The target is the bacterial UPF0102 protein EDM56_03900.

Target sequence: MKGYSRSQLGQAGEDMAEAYLQEQGYEILARNFRTRHGEIDRIVRQGSTLVFVEVKTRRSLTHGTPTEAITVQKRQKLRQTALAYLQEHGGNGEILRFDVISILLQNAEPPKIEHLQNAF

Starting minibinder sequence: MSEFRKIAMAFFPIVKNAEEGKSEVYEVAQKGFVRFVRVYAGDPDITDKEAREIFKKLIRELKEEQ

Modelled complex:
Amino acid sequence: MKGYSRSQLGQAGEDMAEAYLQEQGYEILARNFRTRHGEIDRIVRQGSTLVFVEVKTRRSLTHGTPTEAITVQKRQKLRQTALAYLQEHGGNGEILRFDVISILLQNAEPPKIEHLQNAF
Amino acid sequence: MSEFRKIAMAFFPIVKNAEEGKSEVYEVAQKGFVRFVRVYAGDPDITDKEAREIFKKLIRELKEEQ
Repeated sequence: MKGYSRSQLGQAGEDMAEAYLQEQGYEILARNFRTRHGEIDRIVRQGSTLVFVEVKTRRSLTHGTPTEAITVQKRQKLRQTALAYLQEHGGNGEILRFDVISILLQNAEPPKIEHLQNAF
Repeated sequence: MSEFRKIAMAFFPIVKNAEEGKSEVYEVAQKGFVRFVRVYAGDPDITDKEAREIFKKLIRELKEEQ
């Protein structure tokens, strides 16, 4: 496997996650929504639920350390960024949800997607 | 199995009911394939056009195998 940056790997994972979400019936509202507090990889809607999605792309355990867990500090930043989104675009009493989509890259196997709802 | 085909197989469950030119799902998946081919399969110099054609071919083949 040739060298590449984590940013390039992250972008590839975000595209896969977006396609997965759209196939599952989610409407994509924002991509890489950024404020000074943080960034949310995807903001999507399903019915009356507004979902803030973090995409984690990681390599096989054979070659690497465990992927990062979402820390308390990261969770706080994600929530602050979600509030900023609601300030700019208005909330209408929607149910809020925070999800993780985990993409595992494996040398000998196809990449694997897991969608963890209410993950943080 | 080729590296391109392994990557296409990961996208296949997502796009098996989607059609090029008629579905945003297909378009987004194809963009993801291009990025994965460059990064994961180790072909950083492949053009968007080449990668998109390979995706189209592989997805068609996978659909025919169903």

All structures and changes in binding described here are computed predictions, not measurements.

The first trial makes the mutation Phe36Tyr in the binder's second helix, where phenylalanine rests against the target's Ala12, Gly13, Met16 and Leu105. The variant is expected to be a weaker binder than the starting design, which remains the running best. It cannot be placed reliably on the target, but the added hydroxyl may be a poor fit for this largely nonpolar patch.

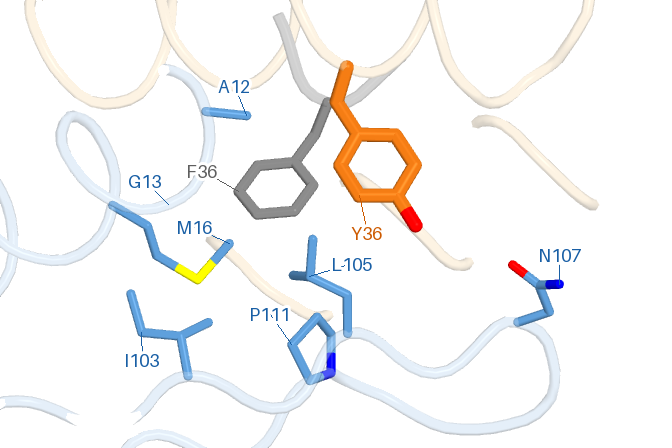
Phe36Tyr, with the old side chain in gray, the new one in orange, and target residues including Ala12, Gly13, Met16 and Leu105 in blue. Each close-up shows one of several predicted models, with close polar atoms joined by dashes; the description keeps to bonds found in a majority of the models.

Tyr40Glu, a turn further along, replaces a ring that lies against the target's Leu105 and Gln106 and hydrogen bonds to the backbone of Gln106 and Asn107. Predicted binding is about the same, and tyrosine stays. The modelled complex is too uncertain to show how glutamate is tolerated.

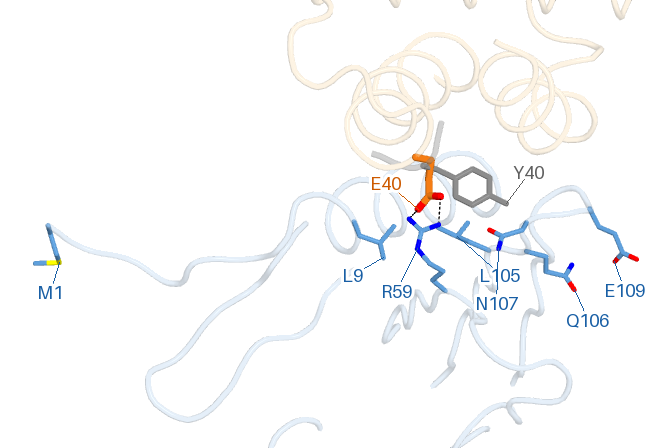
Tyr40Glu, shown with target residues including Arg59, Leu105, Gln106 and Asn107.

Lys31Arg changes a second-helix lysine that only grazes the target's Asp15. This design is expected to be a stronger binder and becomes the running best. The arginine lies against Asp15 and forms a salt bridge with it. Its broad guanidinium group suits a carboxylate, and that pairing probably outweighs the nearby positive charge of the target's own Arg31.

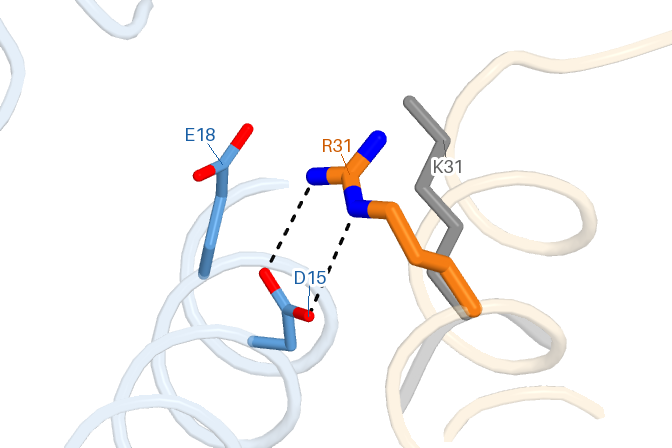
Lys31Arg beside the target's Asp15 and Glu18.

Tyr40Arg returns to the binder's Tyr40, which now touches the target's Arg59 and Leu105 and hydrogen bonds to the backbone of Gln106. A much weaker binder is expected, and the mutation is dropped. No dependable structure emerges, although repulsion from the target's Arg59 could explain why arginine is costly where glutamate is not.

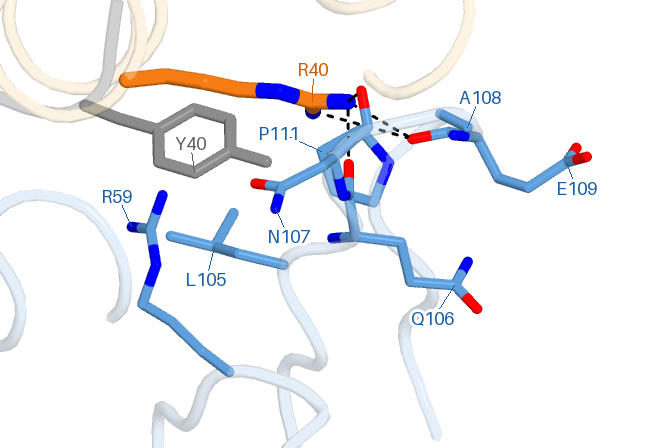
Tyr40Arg among target residues including Arg59, Leu105, Gln106 and Glu109.

Glu24Asn alters the early part of the second helix. The glutamate touches and hydrogen bonds to the target's Gln22 and forms a salt bridge with the target's Arg31, while lying near the like charge of its Glu18. The result is expected to be a weaker binder and is set aside. Asparagine scarcely reaches Gln22, and the binder's Tyr40 loses contact with the target's Arg59. The lost polar interactions may contribute, at least in this version of the design.

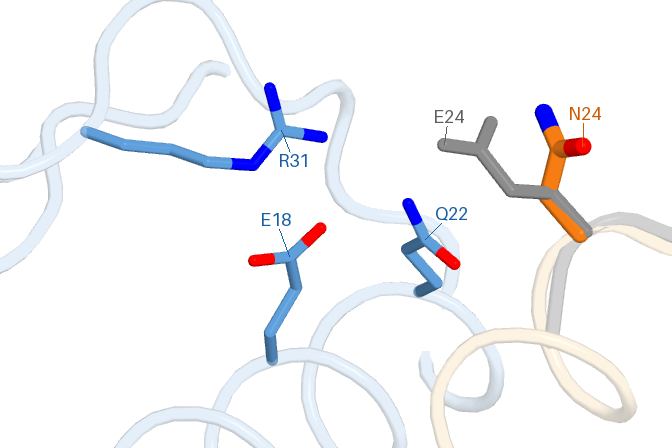
Glu24Asn with the target's Glu18, Gln22 and Arg31.

In the first helix, Glu3Met replaces a residue with no persistent contact with the target. The variant is expected to be a stronger binder and takes over as the running best. Methionine makes no lasting contact either, so the interface does not explain the gain.

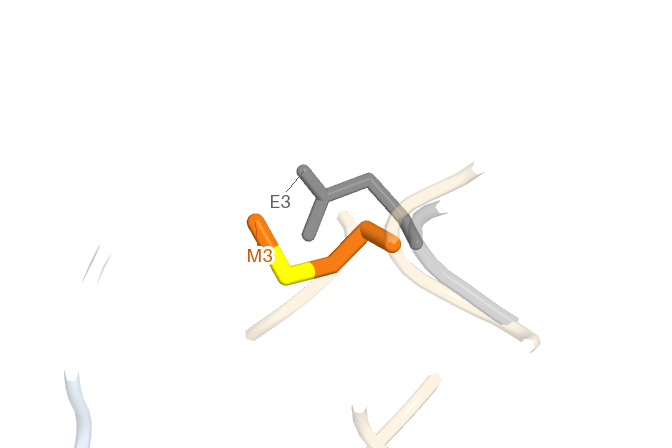
Glu3Met, with no target residue near enough to draw.

Val28Lys changes a second-helix valine that sits against the target's Asp15, Glu18 and Ala19. The prediction is for a weaker binder, so valine stays. Lysine keeps those neighbors and forms a salt bridge with Glu18, but it also approaches the target's Arg31. Among other shifts, the binder's Lys6 loses its hydrogen bond to the backbone of the target's Asn107. Repulsion and the cost of partly burying a charge may exceed what the salt bridge returns.

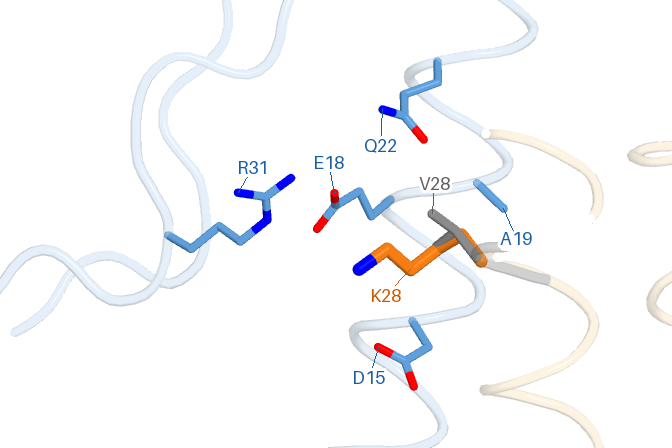
Val28Lys amid the target's Asp15, Glu18, Ala19, Gln22 and Arg31.

Arg35Ser, also in the second helix, replaces an arginine that lies along the target's Gln11 and Ala12, hydrogen bonds to Gln11 and forms a salt bridge with Asp15. This variant is expected to be a much weaker binder and is not kept. Serine still touches Ala12 and hydrogen bonds to Asp15, but the Gln11 contacts disappear, as does the bond from the binder's Lys6 to the target's Asn107. A short, neutral side chain apparently cannot match arginine's reach and charge.

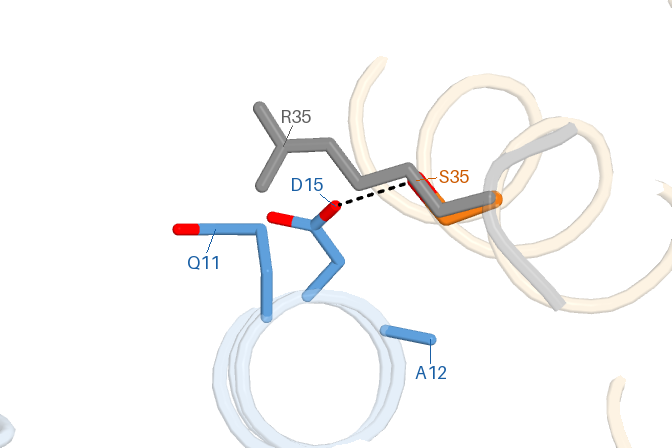
Arg35Ser next to the target's Gln11, Ala12 and Asp15.

Glu24Thr revisits the binder's Glu24, which in the running best touches and hydrogen bonds to the target's Gln22 but no longer shows a salt bridge. Binding is expected to be essentially unchanged, and glutamate is retained. Threonine also hydrogen bonds to Gln22, and a backbone hydrogen bond appears between the binder's Val25 and the same residue, which suggests an even exchange.

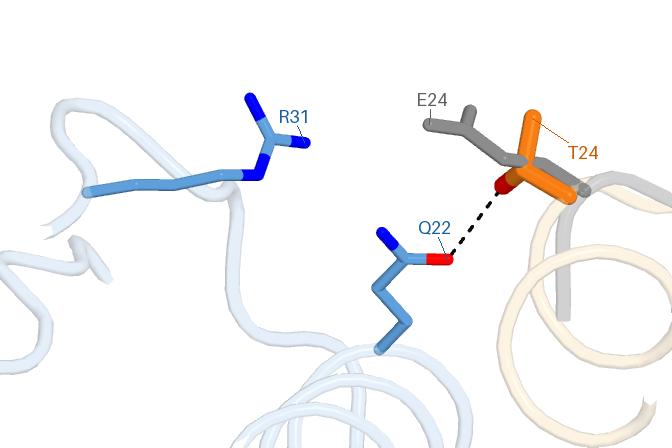
Glu24Thr with the target's Gln22 and Arg31.

Phe36Tyr is now tried in the design carrying Lys31Arg and Glu3Met, where the ring contacts the target's Leu9, Ala12, Gly13, Met16 and Leu105. Here it is expected to give a much weaker binder, and the running best stands. The placement is again uncertain, though the result fits the idea that this patch accommodates a polar group poorly.

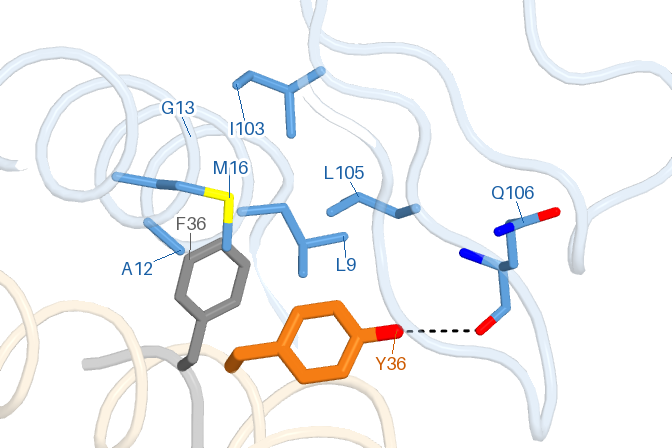
Phe36Tyr with target residues including Leu9, Ala12, Gly13, Met16 and Leu105.

Ala29Phe changes a second-helix alanine that just brushes the target's Ala19. The variant is expected to be a far weaker binder and is discarded. There is no trustworthy model of its contacts, but one plausible reading is that the ring needs more room than this position offers.

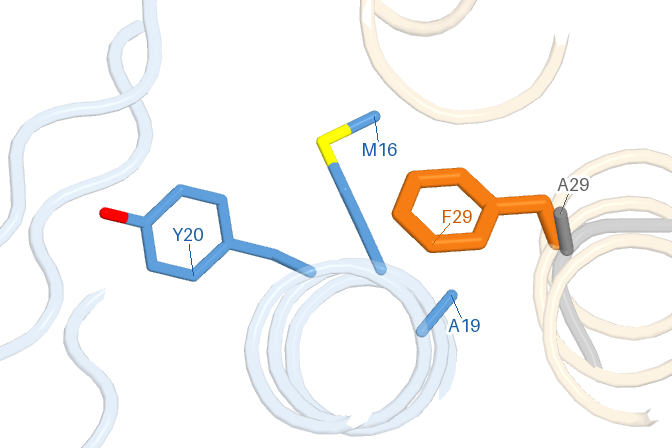
Ala29Phe, overlaid on the earlier design's pose, with the target's Met16, Ala19 and Tyr20.

Glu24Lys reverses the charge of the binder residue that touches and hydrogen bonds to the target's Gln22. Neither a stronger nor a weaker binder is expected, so the running best is unchanged. Lysine makes only glancing contact with Gln22, implying that glutamate's hydrogen bond is worth little here.

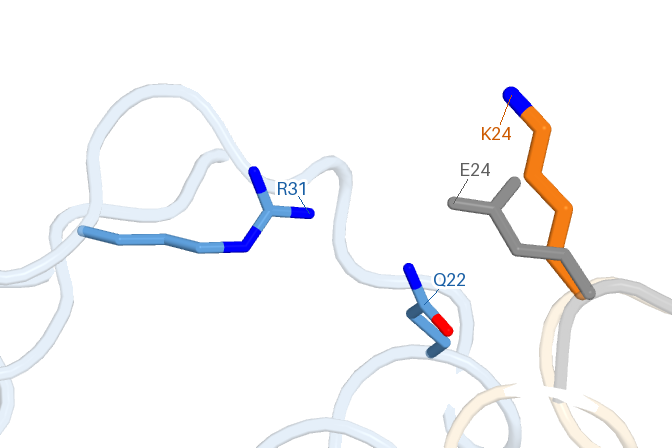
Glu24Lys near the target's Gln22 and Arg31.

Val28Thr exchanges a methyl group for a hydroxyl on the side chain facing the target's Asp15, Glu18 and Ala19. This design is expected to be a much stronger binder and becomes the running best. Threonine fits against the target's Glu18, Ala19 and Gln22 and hydrogen bonds to Gln22. It probably succeeds by keeping valine's compact, branched shape while offering a polar partner without lysine's charge.

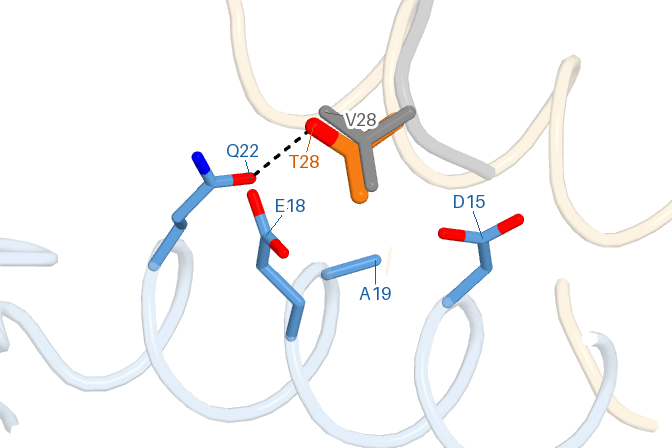
Val28Thr with the target's Asp15, Glu18, Ala19 and Gln22.

Glu24Pro replaces a glutamate that by now hardly meets the target's Gln22. The variant is expected to bind about equally well and is not carried forward. Proline rests against Gln22. Although it often disrupts helices, it is commonly tolerated near their beginnings, which may apply here.

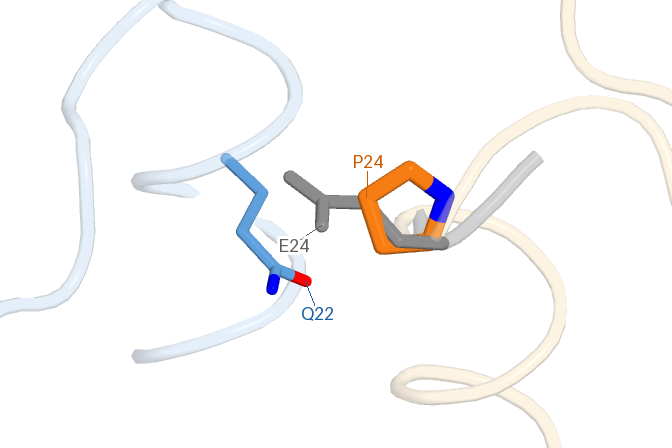
Glu24Pro beside the target's Gln22.

Phe36Trp enlarges the binder's ring at the target's Ala12, Gly13, Met16 and Leu105. A far weaker binder is expected, and phenylalanine remains. Tryptophan keeps these contacts, reaches the target's Leu9 and Ile103, and hydrogen bonds to the backbone of Ala12, yet the binder's Arg31 no longer packs against the target's Asp15. Taken with tyrosine, this suggests a site sized for phenylalanine, where a larger ring adds contacts at the expense of overall fit.

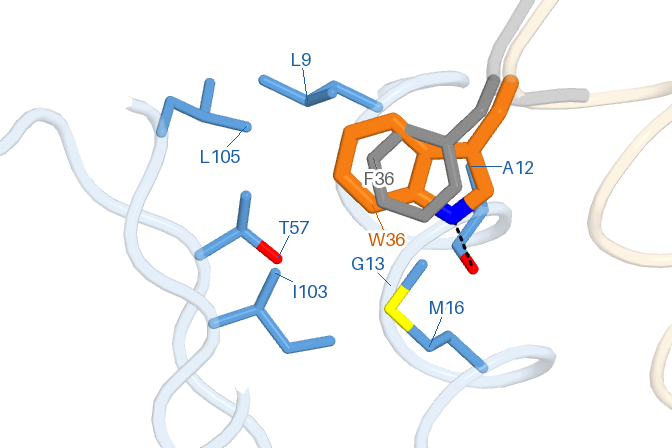
Phe36Trp among target residues including Leu9, Ala12, Gly13, Met16, Ile103 and Leu105.

Phe4Lys changes a first-helix residue that has no consistent contact with the target. The result is expected to be a stronger binder and is adopted as the running best. Lysine also finds no steady partner on the target, leaving the gain unexplained by contacts.

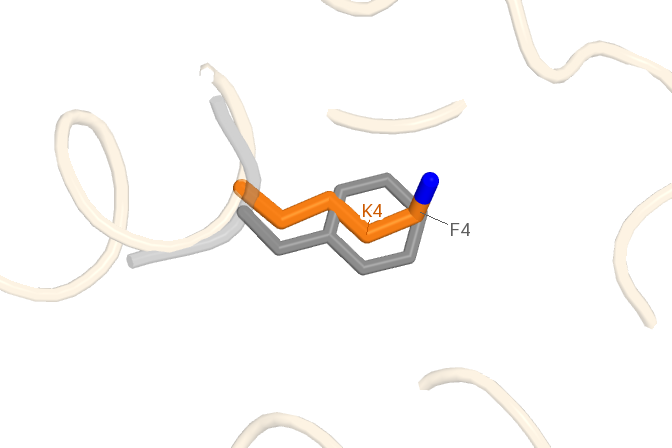
Phe4Lys, with no target residue close enough to appear.

Val39Ala shortens a second-helix side chain that meets the target's Tyr4, Gln8 and Leu9. Little change in binding is expected, and valine is kept. Alanine still touches Gln8 and Leu9 but not Tyr4. The binder's Tyr40 gains contact with Leu9, perhaps in compensation, while its Arg35 loses the hydrogen bond to the target's Gln11.

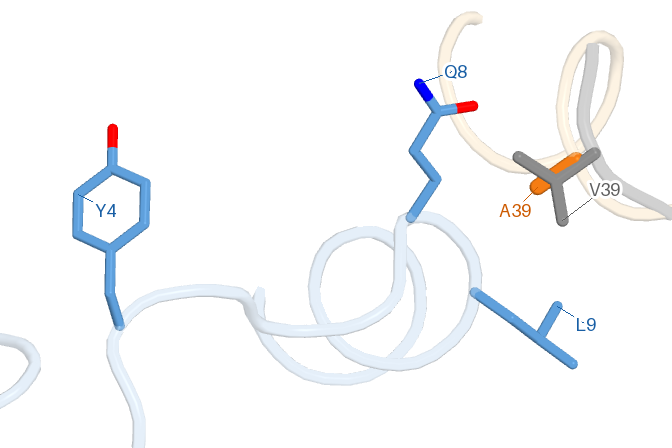
Val39Ala with the target's Tyr4, Gln8 and Leu9.

Ala29Leu returns to the binder alanine that lightly touches the target's Ala19. The variant is expected to be a much weaker binder and is dropped. Leucine contacts the target's Met16 and Ala19, and the binder's Ile14 also reaches Met16. However, the binder's Lys6 loses its hydrogen bond to the target's Asn107, and the binder's Met9 leaves the target's Pro110. As with phenylalanine here, extra bulk probably disturbs how the helices sit.

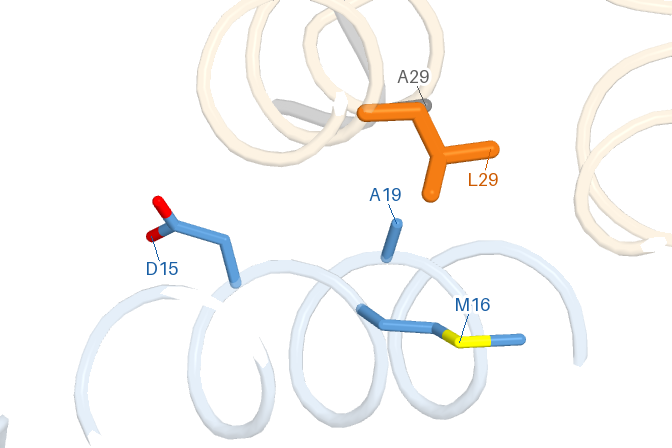
Ala29Leu alongside the target's Asp15, Met16 and Ala19.

The overall best design carries Glu3Met, Phe4Lys, Val28Thr and Lys31Arg. It is expected to be a much stronger binder than the starting design, and its interface is predicted with confidence.

Final sequence: MSMKRKIAMAFFPIVKNAEEGKSEVYETAQRGFVRFVRVYAGDPDITDKEAREIFKKLIRELKEEQ

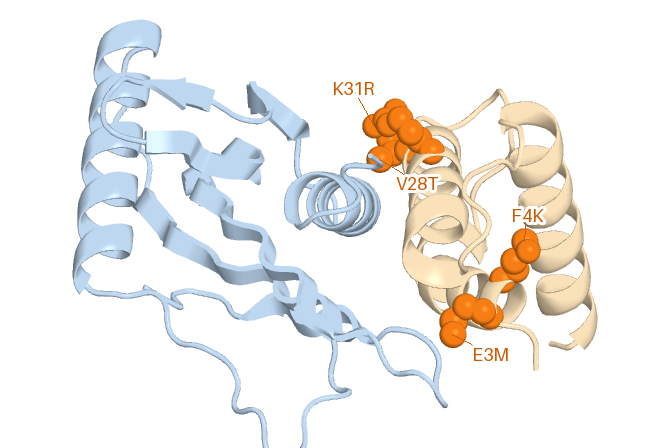
The whole final complex, with the target in pale blue, the binder in pale orange, and side chains that differ from the start as orange spheres.

Against this target, the predictions favor a binder whose second helix combines snug nonpolar packing with well-placed polar groups. They prefer phenylalanine at position 36 against the target's Ala12, Gly13, Met16 and Leu105, arginines at 31 and 35 paired with the target's Asp15, and a small, neutral threonine at 28 bonded to the target's Gln22. The binder's Lys6, Met9, Ala10, Phe11, Ile14 and Val25 add contacts whose importance is untested. Methionine at 3 and lysine at 4 are favored for reasons the interface does not reveal.

Binder position 24 tolerates several side chains, though asparagine is disfavored, and position 39 accepts alanine as well as valine. The predictions argue against rings larger than phenylalanine at 36, bulky replacements for alanine at 29, lysine at 28, serine at 35, and arginine in place of tyrosine at 40, beside the target's Arg59.